The target is a fatty acid-binding protein-like protein from Nicrophorus vespilloides.

Target sequence: MVQIAGVYQHQKNENLKEFVMAIGENAEFATKADAATSSMEFVVSGDNYTVKNVYPDKTVTFSFTLGAEFDDPMPTGISFKSVATLNGNTIAVKTFLNGAQIGYRNYDFSDSGCVITMGATATTHVAKRIYSRQ

Starting binder sequence: MTEEEKEKREEKKAALKIVKEALKYLDENPGENSEEIKKRLRAIKANLEFYLEHGMPPGFFAH

Modelled complex:
């Protein structure tokens, strides 16, 4: 079992600009989202997780218990309802709006870091954010 | 509200109407792939409703 707790540094993205545009954001916003770098910290206590994302201009923090619905803040400041589960070295998060699943993200942890894979139910585009372990 | 913003809102309203009609059709005419198609349409519906209520897309993507 890989250690999930720790600090991760953003290294690069795959297909993120295209994904953000496919979910309805304009090209200017998508370009900024693709250019953004962050550090990401996981704090783990049993089934309880706190994730702190530090960007140059803001910090976004959220907490969850595995299997329980939680308030999931987006970079826009609006929150959705999400549920997280753990399978091996992967935390899988499903996100809902008005009772419909609109997307997901999977955190794949390894000795080298964390790869976040994300998708939305309304598009076939898939994106990644790739972090190295600090 | 600018004329461009009004046009975008009318486009979203028209799209929402079409999505609702498609969902109704699939409810009344179930087929082999109806549930998969409806799942996708419900997500699109949710995104459009959010835009019309808030003036912006939901902005769903990972941190």
């Amino acid at each position: 079992m890989v250690q999930i707790a720790g600090v991760y540094q953003h290294q690069k993205n795959e297909n993120l600009k295209e994904f953000v545009m496919a979910i309805g954001e304009n090209a200017e916003f998508a370009t900024k989202a693709d250019a953004a770098t962050s550090s990401m910290e996981f704090v783990v206590s049993g089934d309880n997780y706190t994730v702190k994302n530090v960007y140059p201009d803001k910090t976004v923090t959220f907490s969850f218990t595995l299997g329980a619905e939680f308030d999931d803040p987006m970079p826009t400041g609006i929150s959705f309802k999400s549920v997280a589960t753990l399978n091996g070295n992967t935390i899988a998060v499903k996100t809902f709006l008005n009772g419909a699943q609109i997307g997901y993200r999977n955190y794949d942890f390894s000795d080298s870091g964390c790869v976040i894979t994300m998708g939305a139910t309304a598009t076939t585009h898939v994106a990644k954010r790739i972090y190295s372990r600090q | 509200m600018t004329e461009e913003e009004k046009e975008k809102r009318e486009e979203k309203k028209a799209a929402l109407k079409i999505v609702k009609e498609a969902l109704k059709y699939l409810d009344e005419n179930p087929g082999e792939n109806s549930e998969e198609i409806k799942k996708r349409l419900r997500a699109i519906k949710a995104n459009l409703e959010f835009y019309l209520e808030h003036g912006m897309p939901p902005g769903f993507f990972a941190h």

All structures and binding changes here are computed predictions, not measurements.

The binder's loop residue M56 has no steady target contact. How would you describe the predicted impact of M56F on binding?

Result: Positive. The phenylalanine packs against target I78, probably adding hydrophobic contact that methionine does not hold. This mutant becomes the parent, the best design so far, on which further replacements are made.

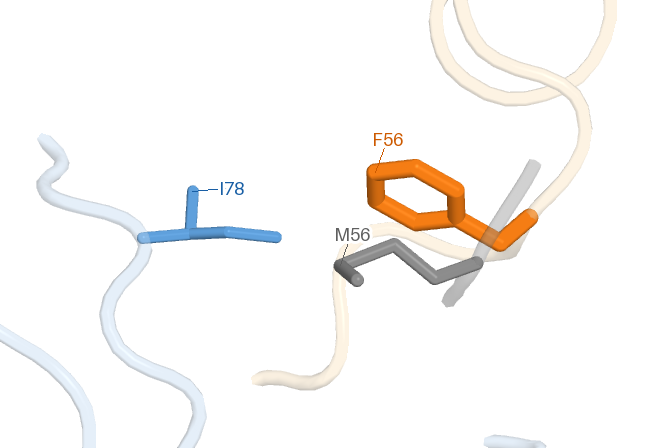
M56F near target I78, with the old side chain gray, the new one orange and target residues blue. The close-ups each come from a single predicted structure, whose polar contacts are dashed; some don't hold up in repeat predictions, and the text doesn't count them.

In the binder's loop, P58 rests on target F80 and L97, and F61 on target F19, V20, I23, F29, A33 and P75. Which direction does predicted binding move with P58M/F61I?

Result: Sharply downward. No reliable complex emerges. Losing proline's rigidity, the aromatic ring or both could be responsible. The parent stays.

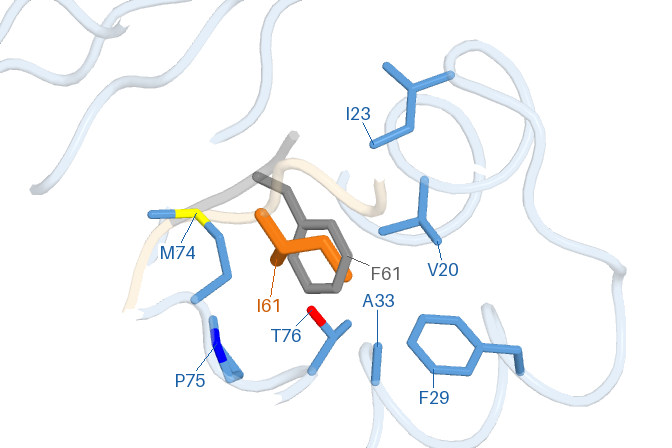
F61I with target V20, I23, F29, A33, M74, P75 and T76.

A43, in the binder's second helix, sits against target I102 and T121. How is predicted binding affected by A43I?

Result: Very negatively. The binder cannot be placed with confidence, perhaps because branched isoleucine is too bulky where the helix meets the target. The parent stays.

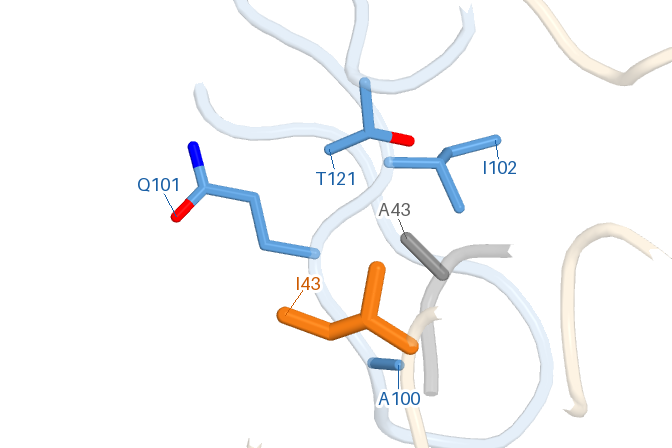
A43I with target A100, Q101, I102 and T121.

N47, in the same helix, only grazes target L97, I102 and A122. True or false: N47D weakens predicted binding.

Result: True, and greatly. The mutant has no dependable bound position. A negative charge beside these nonpolar residues is probably costly. The parent stays.

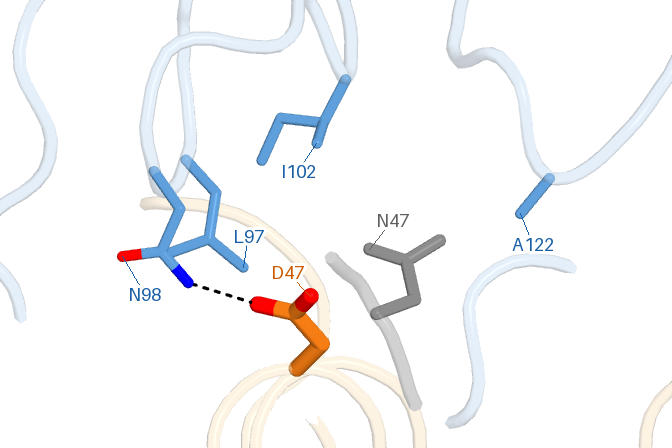
N47D with target L97, N98, I102 and A122.

The binder's F61 lies in the hydrophobic patch around target F19, V20 and I23. What impact is F61A expected to have on binding?

Result: A negative one. Alanine only brushes target V20, I23, M74 and P75, and likely leaves the ring's space unfilled, although binder F50 gains contact with target F80. The parent stays.

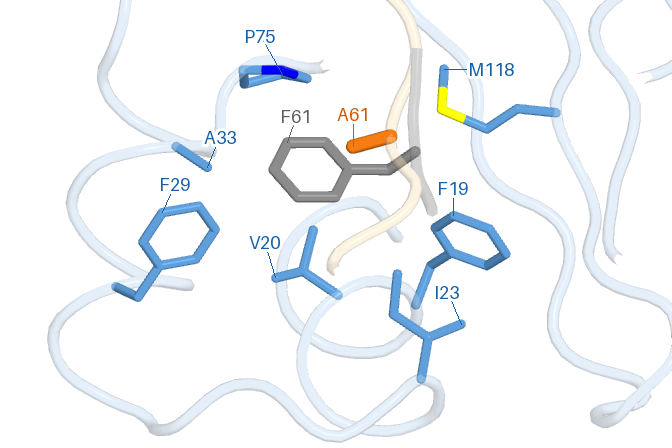
F61A with target F19, V20, I23, F29, A33, P75 and M118.

On the binder's second helix, A46 touches target L97, and F50 touches target I78 and L97. Which way does predicted binding move with A46I/F50K?

Result: Far downward, with no trustworthy complex. Crowding at 46 and charge against a hydrophobic surface at 50 are both plausible causes. The parent stays.

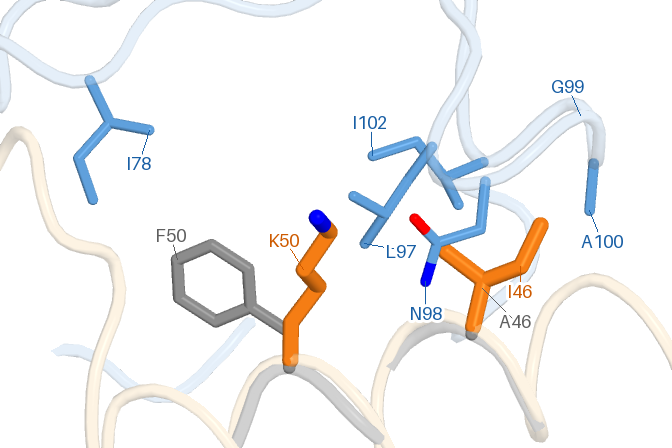
A46I/F50K laid onto the parent's pose, with target I78, L97, N98, G99, A100 and I102.

The ring of binder F61 also reaches target F29, A33 and P75. How is modelled binding affected by F61G, which removes the side chain?

Result: Negatively. Glycine makes only faint contacts. Binder A62 leaves target R105 and M118, while binder H63 trades target N53 for R105. The ring probably both fills space and steadies the tail. The parent stays.

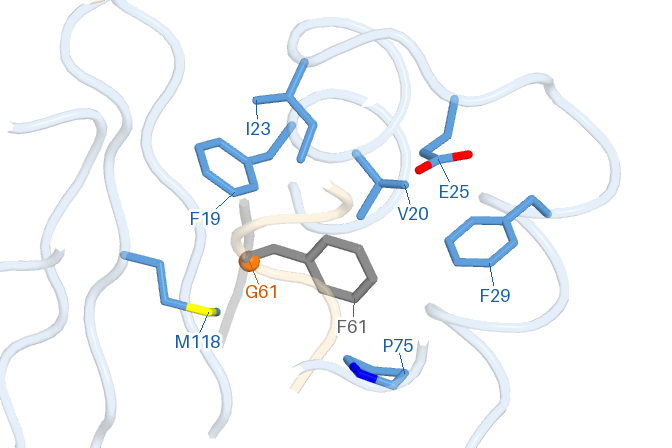
F61G with target L16, F19, V20, I23, F29, P75 and M118 nearby.

Binder F50 covers target I78 and L97. True or false: F50E makes the design a weaker binder in the prediction.

Result: True, much weaker. No convincing complex forms. This lone replacement suggests that these hydrophobic residues need a nonpolar partner, which glutamate cannot supply. The parent stays.

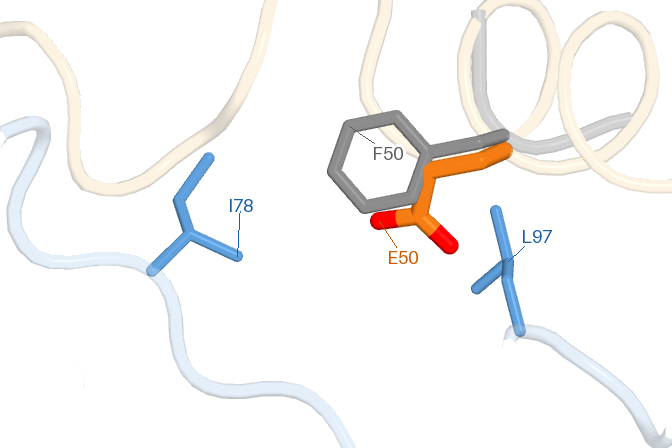
F50E laid onto the parent's pose, with target I78 and L97.

Binder A43 meets target I102 and T121, and binder F50 meets target I78 and L97. How would you describe the predicted impact of A43G/F50D?

Result: Strongly negative. The binder's placement becomes uncertain. Aspartate may suffer as glutamate does, and glycine may loosen the helix, but their effects cannot be separated. The parent stays.

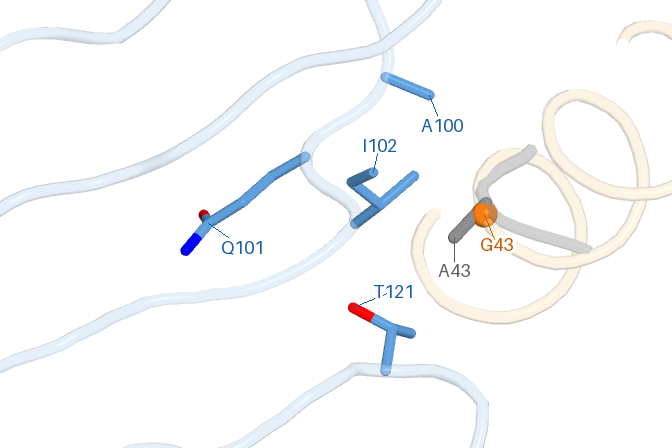
A43G laid onto the parent's pose, with target A100, Q101, I102 and T121.

Near the binder's end, A62 lies against target R105 and M118. Which direction does computed binding move with A62L?

Result: Nowhere; it stays about flat. Leucine instead meets target F29 and P75, and its backbone hydrogen-bonds to target Y55. Neighboring contacts also shift, with gains apparently offsetting losses. The parent stays.

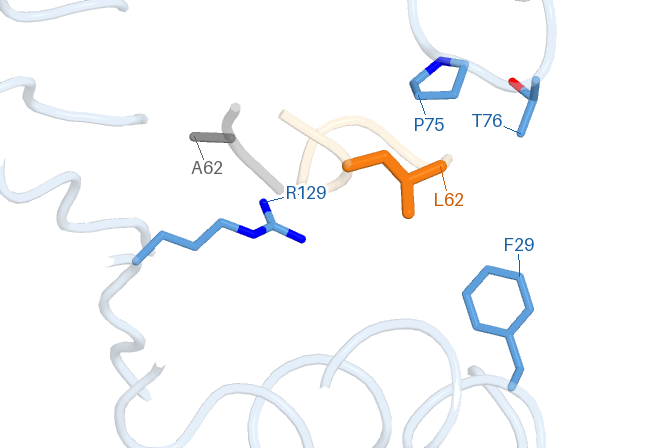
A62L with target F29, P75, T76 and R129, the parent binder laid onto the new pose.

The binder's P58 nestles against target F80 and L97. How is predicted binding affected by P58I?

Result: Negatively. Isoleucine keeps F80 but exchanges L97 for target I102. Since it still packs, the cost may lie in losing proline's restraint on the loop. The parent stays.

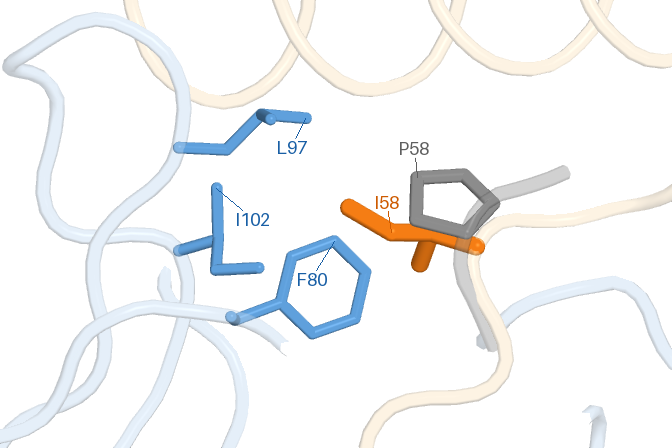
P58I with target F80, L97 and I102.

Binder loop residue G59 just skims target I23, E25, M74 and T76. True or false: G59R weakens predicted binding.

Result: False, it strengthens it. Arginine forms a salt bridge with target E25 and packs against F29, probably exploiting room that glycine leaves empty. Binder H54 also reaches target I78, and F60 shifts its contacts. This mutant becomes the parent.

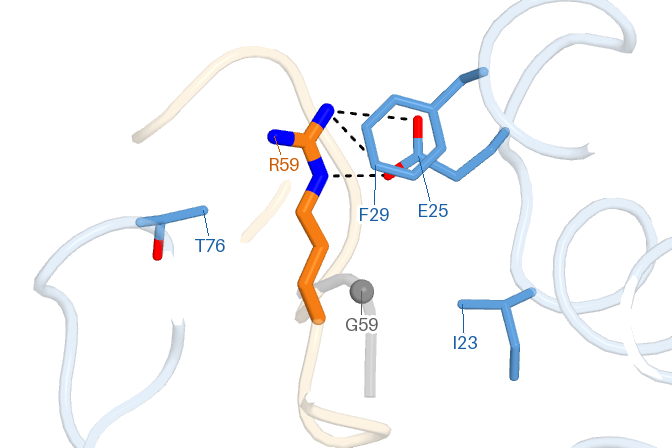
G59R with target I23, E25, F29 and T76.

R42, in the binder's second helix, has only glancing contact with target A100. What is the predicted impact of R42I on binding?

Result: Strongly negative. Isoleucine likewise grazes A100, but binder E49 loses its hydrogen bond to target N98. The contacts do not fully explain so large a drop. The parent stays.

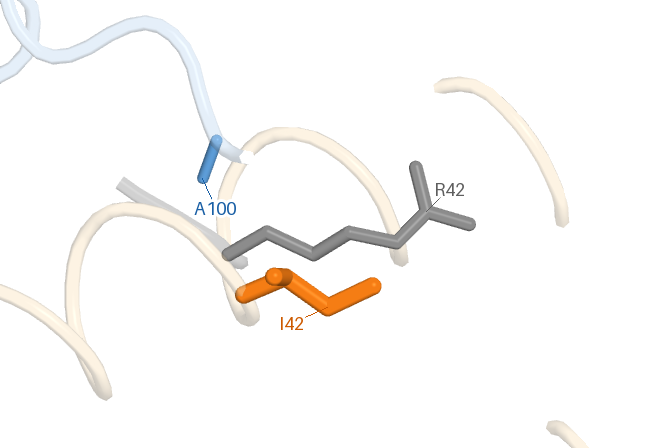
R42I with target A100.

Binder P58 now touches target F80, L97 and I102, while binder F60 sits among target F19, I23, F80, I102, G103, G119 and A120. Which way does predicted binding move with P58W/F60V?

Result: Steeply downward. No credible complex remains. Tryptophan may crowd its site, valine may underfill the other, or both. The parent stays.

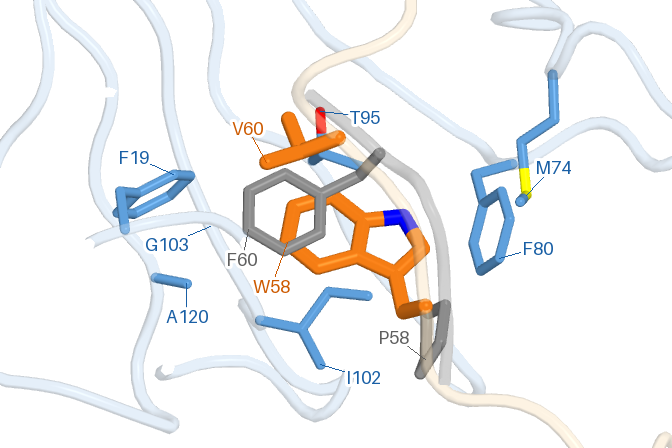
P58W/F60V with target F19, M74, F80, T95, I102, G103 and A120.

The binder's helical R40 hydrogen-bonds to the backbone of target T121, and its loop P57 lies against target I23, G24 and E25. How is expected binding affected by R40Y/P57A?

Result: Negatively. Tyrosine only brushes T121, alanine only brushes I23, and binder R59 loses target F29. The missing hydrogen bond or a looser loop could each contribute. The parent stays.

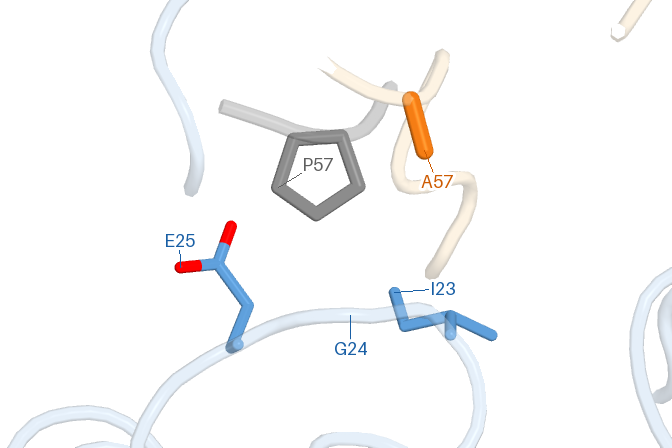
P57A with target I23, G24 and E25.

A15, in the binder's first helix, has no steady target contact, while binder R59 pairs with target E25 and touches F29. True or false: A15R/R59L weakens predicted binding.

Result: False, it strengthens it. R15 makes no steady contact either. Leucine packs against target I23, G24, F29 and T76, while binder K8 and K12 take over the pairing with E25. Nonpolar packing combined with retained charge pairing may explain the gain, though neither replacement is tested alone. This mutant becomes the parent.

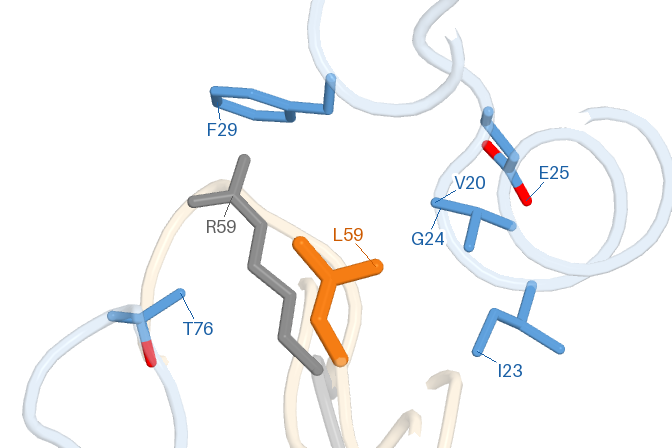
R59L with target V20, I23, G24, E25, F29 and T76.

Binder F61 now contacts target F19, V20, A33 and P75, and binder A62 contacts target R105, I116 and M118. How would you describe the predicted impact of F61R/A62S?

Result: Strongly negative. Arginine loses F19 and V20, and serine loses I116. Binder L59 also slips off target G24 and F29, and the salt bridge from binder K12 disappears. Polar side chains probably suit this largely hydrophobic region poorly, though the blame cannot be divided. The parent stays.

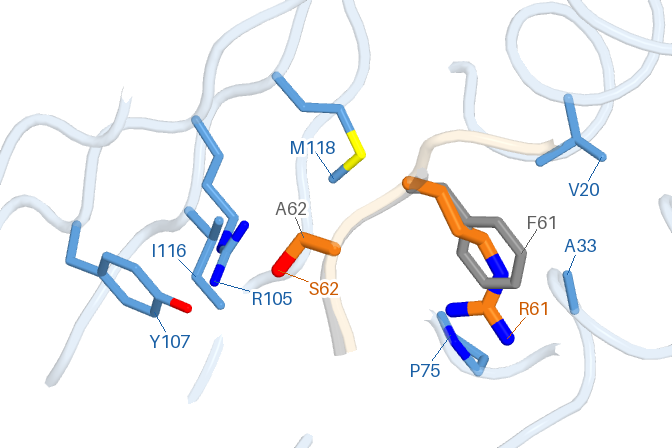
F61R/A62S with target V20, A33, P75, R105, Y107, I116 and M118.

The best design overall carries A15R/M56F/G59L relative to the start. Its predicted binding is far better, and its interface is modelled with confidence.

Final binder sequence: MTEEEKEKREEKKARLKIVKEALKYLDENPGENSEEIKKRLRAIKANLEFYLEHGFPPLFFAH

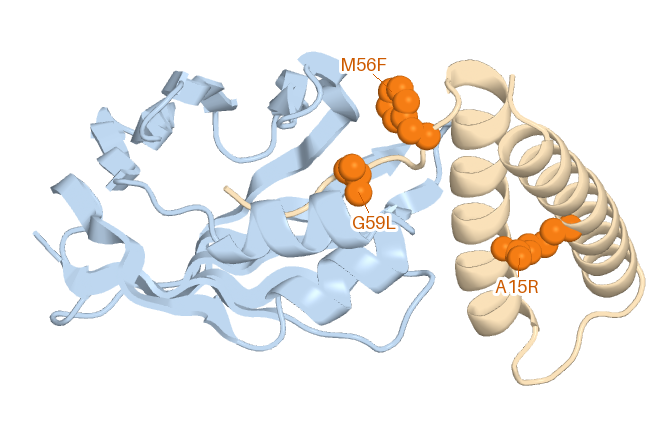
The final complex, with the target pale blue, the binder pale orange and side chains that differ from the start as orange spheres.

For this target, the predictions favor a largely hydrophobic binder loop: phenylalanine at 56 against target I78, proline at 58 against F80 and L97, and a substantial side chain at 59 near F29, with leucine in the best design. They favor the large ring at 61 against target F19 and V20. Binder P57 and F60 also pack on the target, though neither is replaced alone. Position 62 tolerates alanine or leucine, and H63 hydrogen-bonds to target N53 and the backbone of P73.

On the binder's second helix, the predictions favor small alanine at 43 and phenylalanine at 50, along with keeping R42, N47 and the hydrogen bond from E49 to target N98. Positive side chains suit target E25. They disfavor bulk at binder position 43, negative charge at 47 or 50, isoleucine at 42 or 58, and shrinking the side chain at 61.